# Editing a nanobody against a Salmonella LuxR family regulator

Picture a tyrosine on a helix, its ring offering a greasy face and its hydroxyl a hydrogen bond, with an arginine-rich strand nearby. That was our site on a LuxR family transcriptional regulator from Salmonella enterica, and our binder was a nanobody.

The target: MTDLPQTNQTSRSREIRQGSLIVTVRDTDMLTPLELEMVCYLLQGFSLSQIACLRHRSIKTVSIQKQQACRKLGCASTATLLLALLDNGIVTLRRAGDGNRA

The starting nanobody: QVQLQESGGGTVQPGGSLKLSCSAAPEGSISGYDMGWFRQAPGQEREFVAGITWNGNVLYYADSVKGRFTISRDNAMNAVYLQMNSVKAEDTAVYYCAAIRPGGDIWSEENYAYWGQGTQVTVSS

Computed backbone of the complex, before any changes:
């Protein structure tokens, strides 16, 4: 599996839907593209084994990538990952329709 | 083998709305693919517009369209859509629908395996 291409000047973000909640995840210099992809899978609720299958990597490799992302974010565990992402400004939350005033 | 067909293109006034559709029916299924919309204006490189994962859980938008365009998919209709609101002159382009295998970089056109023929959107007063 090839590495993701480098991104230099895009204001890339993606939105993860969690019921009525929209989780926006922004590109950041704090994480490599692969680490950010890992974070997005974790926020979607995929297990490490599911992520390993999707990425064609060993569970050990995926676990190391997760640990590296957590270290860079200053979080102690996966359980506090979302809080660290919110604190660092990488993630914001809103409810579906919150950004639109009717 | 997935054969994609776009529809819904046309002329729209600035500030108006337009909905693009992309379907693989009857030949093939999009249900296992991440899907993307790209656009190309005359004399410009093709650029990413929006994307959606195979399960519909993650939505991707270029900054230039965020808040104005909405990507969605309908598994029952075997289709993906691009709702274009508050359109601007800069949105004038040929719009392409494309399919990428899950795990690929959804922003990078080089990773997309199947492409539609394109549909013209013209924003004109």
């Amino acid at each position: 599996m090839t590495d993701l291409p480098q991104t230099n000047q895009t204001s890339r973000s993606r939105e993860i839907r969690q019921g009525s909640l929209i989780v926006t995840v922004r590109d950041t210099d704090m994480l490599t593209p692969l680490e950010l992809e890992m974070v997005c899978y974790l926020l979607q609720g995929f297990s490490l084994s599911q992520i390993a299958c999707l990425r064609h990597r060993s569970i050990k490799t995926v676990s190391i990538q997760k640990q590296q992302a957590c270290r860079k974010l200053g979080c102690a565990s996966t359980a506090t990952l979302l809080l660290a992402l919110l604190d660092n400004g990488i993630v914001t939350l809103r409810r579906a329709g919150d950004g639109n005033r009717a | 083998q997935v054969q994609l067909q776009e529809s819904g293109g046309g002329t729209v006034q600035p500030g108006g709305s337009l909905k693009l559709s992309c379907s693989a029916a009857p030949e093939g299924s999009i249900s296992g693919y991440d899907m993307g919309w790209f656009r190309q204006a005359p004399g410009q490189e093709r650029e990413f517009v929006a994307g959606i994962t195979w399960n519909g859980n993650v939505l991707y938008y270029a900054d230039s369209v965020k808040g104005r365009f909405t990507i969605s998919r309908d598994n029952a209709m075997n289709a993906v859509y691009l709702q274009m609101n508050s359109v601007k002159a800069e949105d004038t382009a040929v719009y392409y629908c494309a399919a990428i295998r899950p795990g690929g970089d959804i922003w990078s056109e080089e990773n997309y395996a199947y492409w539609g023929q394109g549909t013209q959107v013209t924003v004109s007063s």

Every structure and binding effect here is a model's plausible guess, and none was measured. Numbering runs sequentially along each chain, not by an antibody scheme. Each round edited the current lead and was judged against it.

## N57D/L59H/Y60V

We began in the binder's CDR2. N57 and L59 made backbone hydrogen bonds to the target's R17 and E15, respectively, while Y60 lay against its R14. The predicted effect was strongly negative. No reliable pose emerged, perhaps because the new side chains unsettled this pairing of backbones.

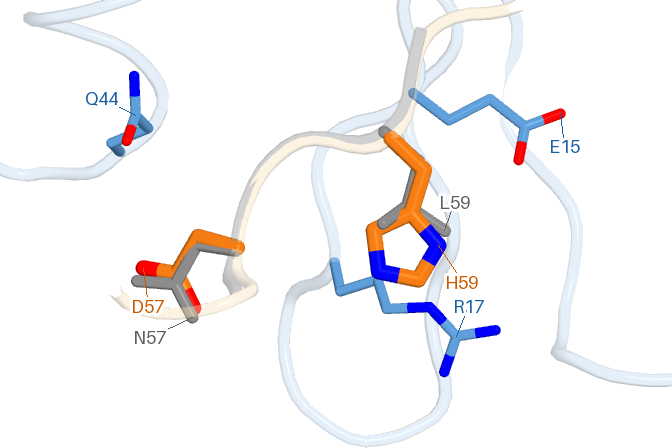
N57D and L59H overlaid on the earlier pose near the target's E15, R17 and Q44, with old side chains gray, new ones orange and target residues blue. These views use one predicted model apiece and draw its polar contacts as dashes; the discussion ignores those that don't recur across predictions.

## N57L/V58I

This round changed N57 again, along with V58, which touched the target's R14, I16 and Q44. The pair had a negative predicted effect. The binder shifted, putting L57 against the target's F46 and I58 against its R14, C40 and Y41, that helical tyrosine. Possibly the new packing did not repay the lost backbone bond to R17.

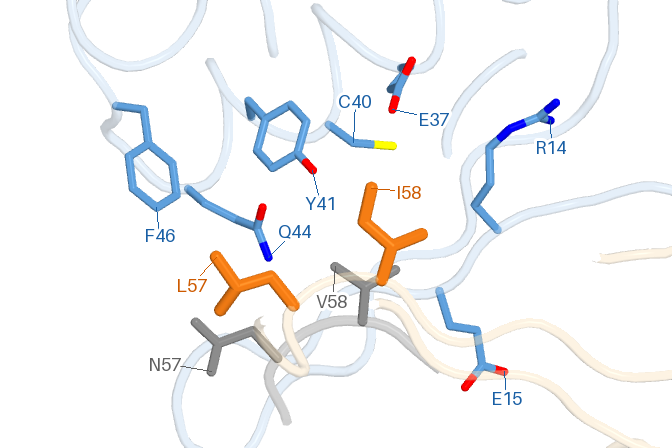
V58I and N57L with the target's R14, C40, Y41 and F46.

## L59W/G103N/D105Y

Next, L59, which rested on the target's R17, changed together with two CDR3 residues. G103 had grazed the target's E37 and Y41, and D105 its R12. In the model, the effect was sharply negative, and the binder found no convincing placement. All three residues grew, so crowding is one possibility.

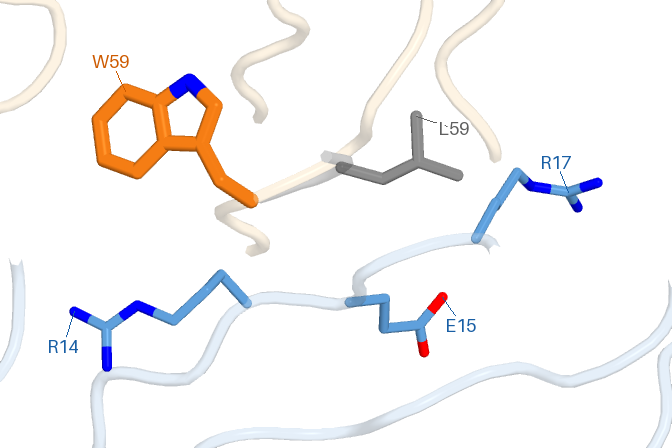
L59W superimposed on the earlier pose beside the target's R14, E15 and R17.

## V58I/W107F

Here V58, beside the target's I16, gained a carbon, while W107 in CDR3, which leaned on the target's R12, took a smaller ring. The predicted effect was heavily negative. With no trustworthy pose, we had no contacts to explain why.

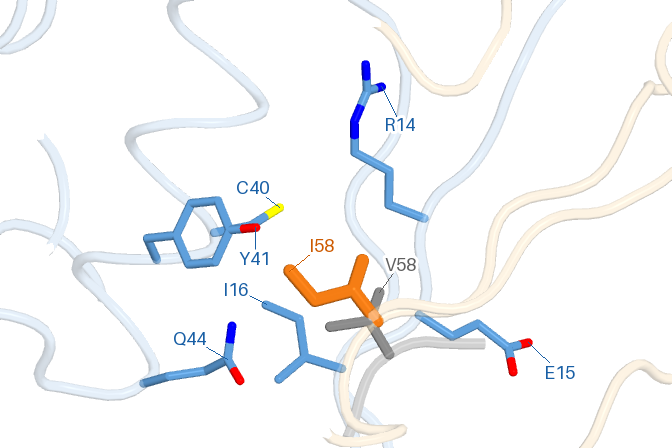
V58I near the target's R14, I16, C40 and Y41.

## N55D/V58I/W107I

The same two positions now changed alongside N55, a CDR2 residue that only brushed the target's Q44 and F46. The predicted effect was positive, and this became the current lead.

The binder moved. D55 hydrogen-bonded to the target's Y41 and packed against Y41 and L54. I58 nestled among the target's R14, I16, E37, C40 and Y41, while I107 stayed on R12. Elsewhere, the binder's D34 formed a salt bridge with the target's R55, and its W54 bonded to the backbone of the target's L54. Hydrogen bonds to the target's R17 and S13 were lost. A firmer hold on the helices probably outweighed those losses, though no single edit can take the credit.

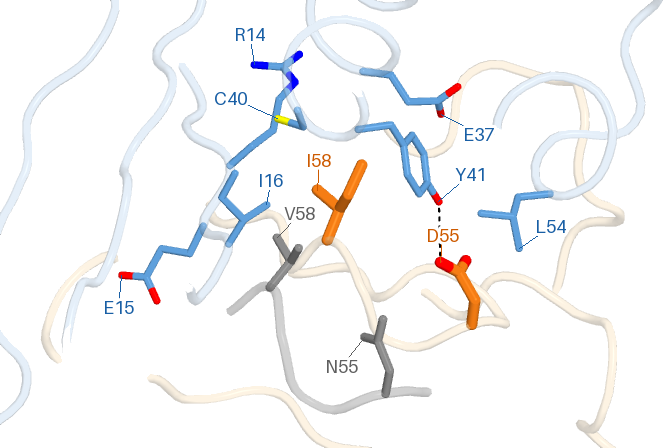
V58I and N55D with the target's R14, I16, E37, C40, Y41 and L54.

## S29T

S29, in CDR1, had no lasting contact with the target. The predicted effect of threonine was neutral, and the current lead stayed. T29 made no steady contact either, so its extra methyl presumably had nothing to act on.

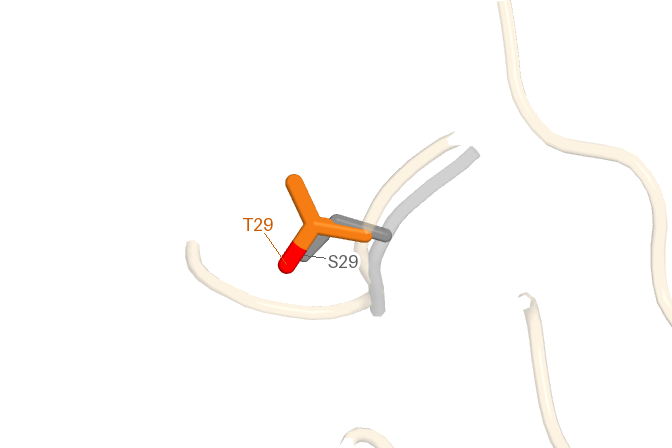
S29T, with no target residue close enough to draw.

## D34T/D55L

Two aspartates were replaced: D34 in CDR1, paired with the target's R55, and D55, bonded to the target's Y41. A large negative effect was predicted, with no dependable pose. The likely cost was losing two polar anchors at once.

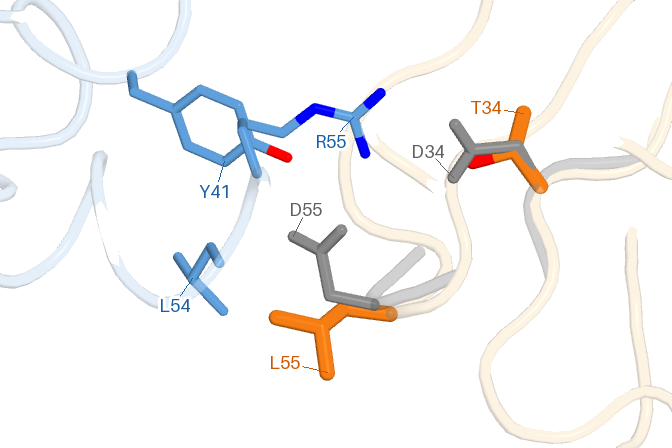
D55L and D34T placed on the earlier pose near the target's Y41, L54 and R55.

## P102I

P102 in CDR3 sat against the target's R55 and H56. Isoleucine gave a negative predicted effect. It kept only the H56 contact, which suggests that proline's rigid ring held the loop closer to the arginine.

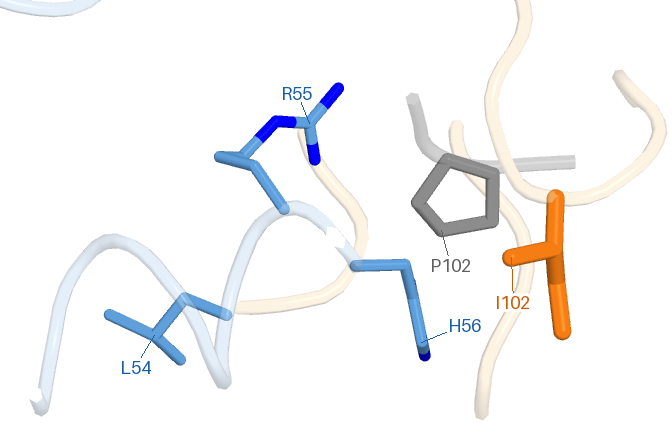
P102I beside the target's L54, R55 and H56.

## I58V

This round restored valine at binder position 58, where isoleucine reached from the target's R14 and I16 across to E37, C40 and Y41. The predicted effect was steeply negative, and the model could no longer place the binder with confidence. That one carbon apparently helped fill the space between strand and helix.

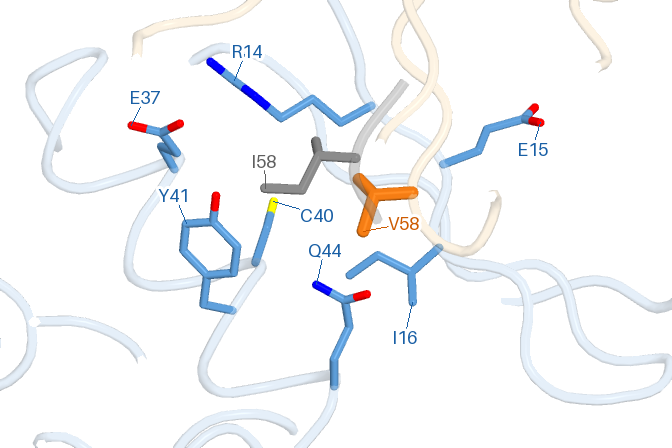
I58V among the target's R14, I16, E37, C40 and Y41.

## G103S/D105L

In CDR3, G103 now shared a backbone hydrogen bond with the target's R55, and D105 skimmed its P33 and L34. Changing both had a strongly negative predicted effect. No credible pose remained. Glycine may allow a turn that serine resists, but the leucine could also be responsible.

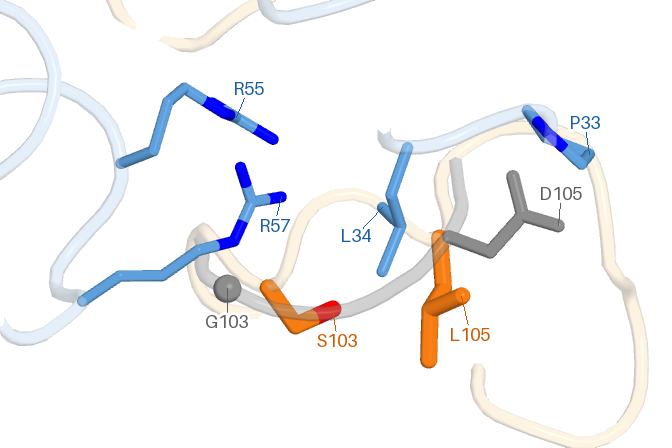
G103S and D105L overlaid on the earlier pose near the target's P33, L34, R55 and R57.

## D34S/L59Y/I107R

These edits touched all three loops: D34 at the target's R55, L59 at its E15 backbone, and I107 at its R12. Their predicted effect was deeply negative. In a shifted pose, S34 lost contact, while Y59 kept the backbone bond and reached the target's R17. R107 paired with the target's D27 but came close to its R14. Charge repulsion and the missing R55 bridge could both have contributed.

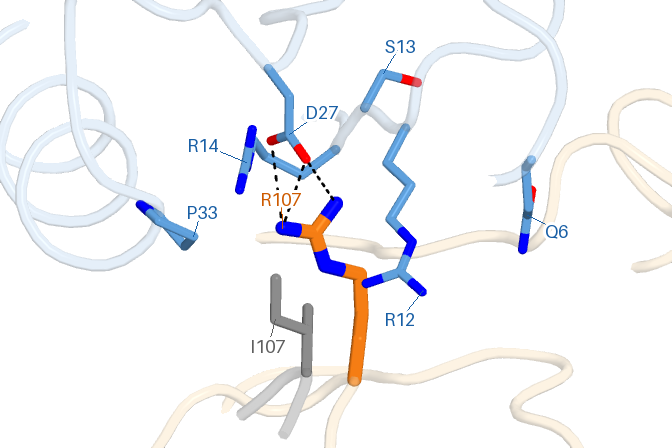
I107R near the target's R12, R14, D27 and P33.

## I58L/D105G

I58, wedged between the target's strand and helix, became its isomer, and D105, at the fringe of the target's P33 and L34, lost its side chain. The prediction was a large negative effect, without a secure pose. Leucine's different branching might fit poorly, or glycine might loosen CDR3.

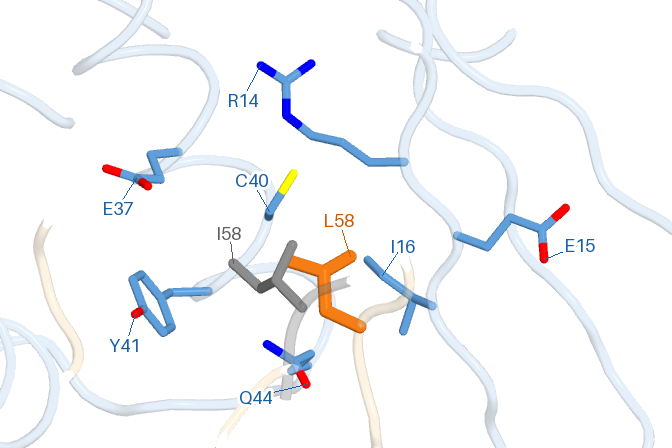
I58L with the target's R14, I16, C40 and Y41.

## D34T

Now D34, the partner of the target's R55, changed alone. The predicted effect was severely negative, and no reliable pose survived. Threonine can hydrogen-bond but carries no charge, so the salt bridge itself probably mattered.

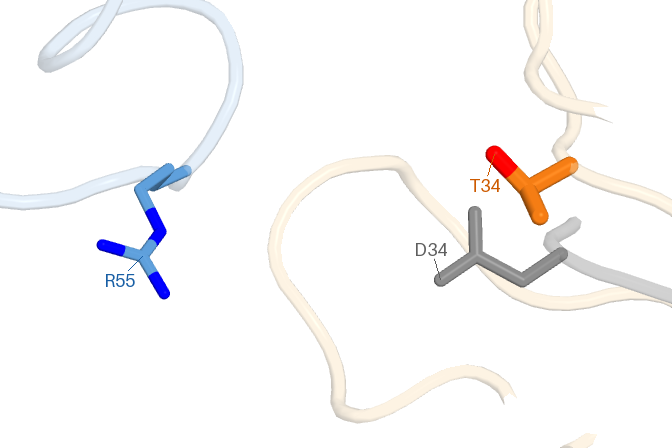
D34T beside the target's R55.

## D34S/N57H/G104S

D34 again gave up its charge opposite the target's R55. With it changed N57, resting on the target's F46, and G104, lightly touching its L34, E37, R55 and R57. Together they had a strongly negative predicted effect. H57 packed against the target's Q44 and F46, S104 just reached E37, and S34 held nothing steadily. The absent bridge was again a likely cause.

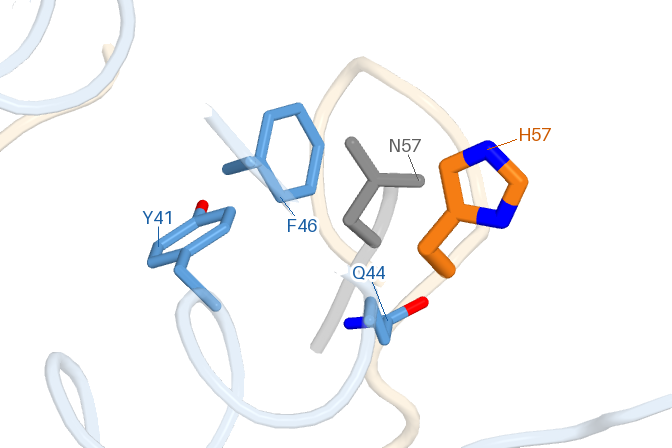
N57H near the target's Y41, Q44 and F46.

## Y60L

Y60 in CDR2 lay along the target's R14 and hydrogen-bonded to its E37. For leucine, the predicted effect was large and negative, leaving no convincing pose. It has neither a flat ring nor a hydroxyl, and either loss could explain the result.

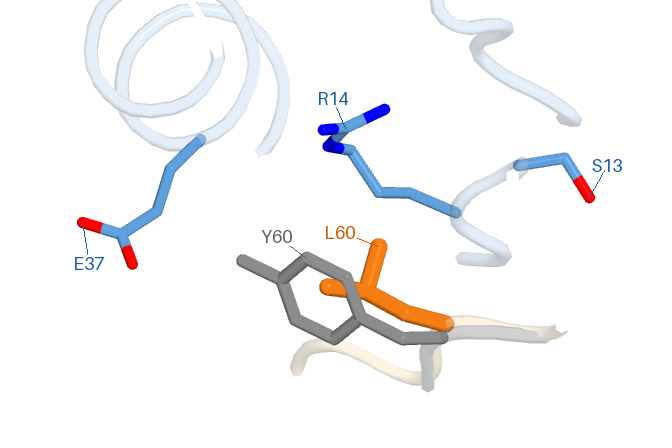
Y60L superimposed on the earlier pose beside the target's S13, R14 and E37.

## D34Y/I107W

Aromatics replaced D34, opposite the target's R55, and I107, on its R12. The effect was predicted to be strongly negative. Y34 hydrogen-bonded to the target's E37 and Y41, and W107 covered its R12 and S13. But the salt bridge vanished, along with the hydrogen bond from the binder's W54 and the packing of its D55. The new contacts seem to have displaced more useful ones.

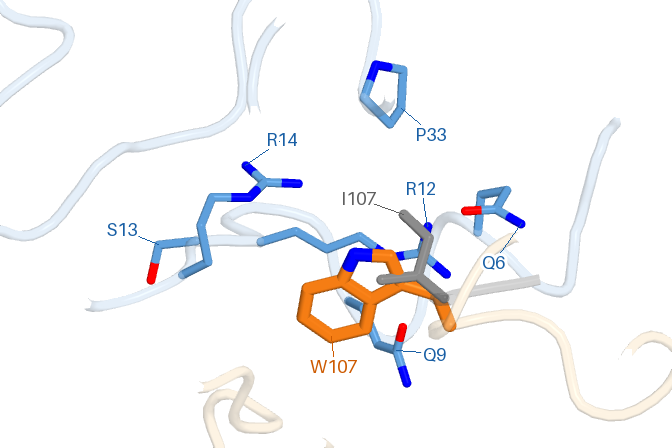
I107W near the target's R12, S13, R14 and P33.

## D34Y/D55N

Tyrosine again replaced D34, the partner of the target's R55, while D55, on the target's Y41, returned to asparagine. The predicted effect was sharply negative, with no trustworthy placement. Since every variant lacking D34 had fared badly, we could not tell what the asparagine contributed.

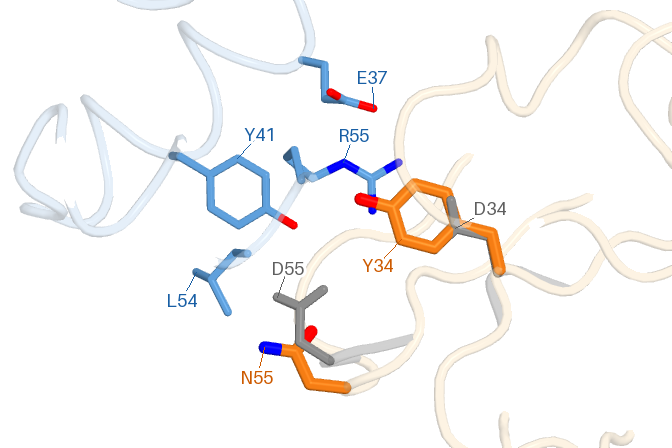
D55N and D34Y laid onto the earlier pose near the target's E37, Y41, L54 and R55.

## N57L/G104R

N57 lay on the target's F46, and G104 hovered near its L34, E37, R55 and R57. Replacing them had a positive predicted effect, and both edits were carried forward.

L57 packed against the target's Y41 as well as F46, while R104 only grazed its L34 and R55. The binder's D55 lost touch with the target's L54. Leucine plausibly suited the two aromatic rings, although the edits were not separated. N57L had earlier been part of a losing pair, but then asparagine still had a backbone bond to lose.

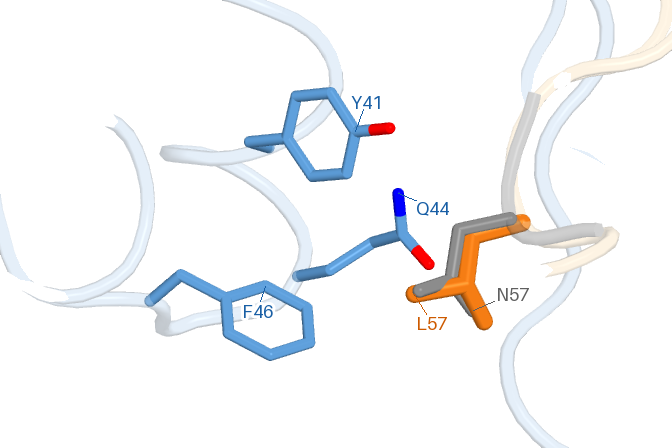
N57L with the target's Y41, Q44 and F46.

## D105S

D105 in CDR3 now packed against the target's P33. With serine, the predicted effect was positive, making this the current lead. S105 only skimmed the target's P33 and L34, while the binder's I107 gained contact with P33. Removing a charge from beside these nonpolar residues may have let the loop settle.

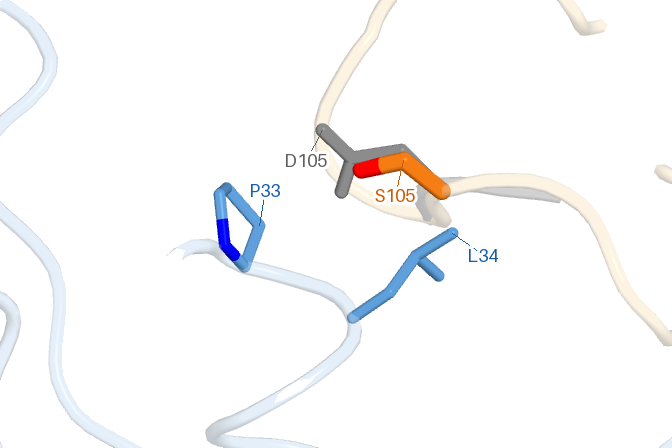
D105S beside the target's P33 and L34.

## What this target wants

That design was the best overall, carrying N55D/N57L/V58I/G104R/D105S/W107I. Its modelled interface was confident, and its predicted gain over the start was large.

Its sequence: QVQLQESGGGTVQPGGSLKLSCSAAPEGSISGYDMGWFRQAPGQEREFVAGITWDGLILYYADSVKGRFTISRDNAMNAVYLQMNSVKAEDTAVYYCAAIRPGRSIISEENYAYWGQGTQVTVSS

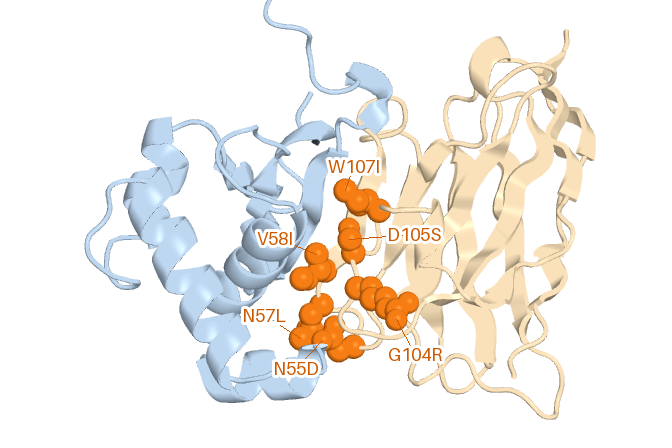
The whole final complex, with the target pale blue, the binder pale orange and side chains that differ from the start as orange spheres.

The predictions favored a binder that gripped both strand and helices. Binder residues L59, Y61 and D63 paired through their backbones with the target's E15, S13 and S11. Single edits supported aspartate at binder position 34 for the target's R55, isoleucine at 58 between its I16 and Y41, tyrosine at 60 along its R14, proline at 102 against its R55 and H56, and a small, uncharged serine at 105.

With less direct evidence, they favored the binder's D55 accepting a hydrogen bond from the target's Y41, a nonpolar L57 on its Y41 and F46, and I107 on its R12 and P33. The binder's W54 and G103 also held the backbone of the target's L54 and R55.

The predictions argued against removing the charge at binder position 34, shortening I58, or replacing Y60 or P102 with an aliphatic chain. More tentatively, they discouraged a side chain at 103 and a positive charge at 107, beside the target's arginine-rich strand.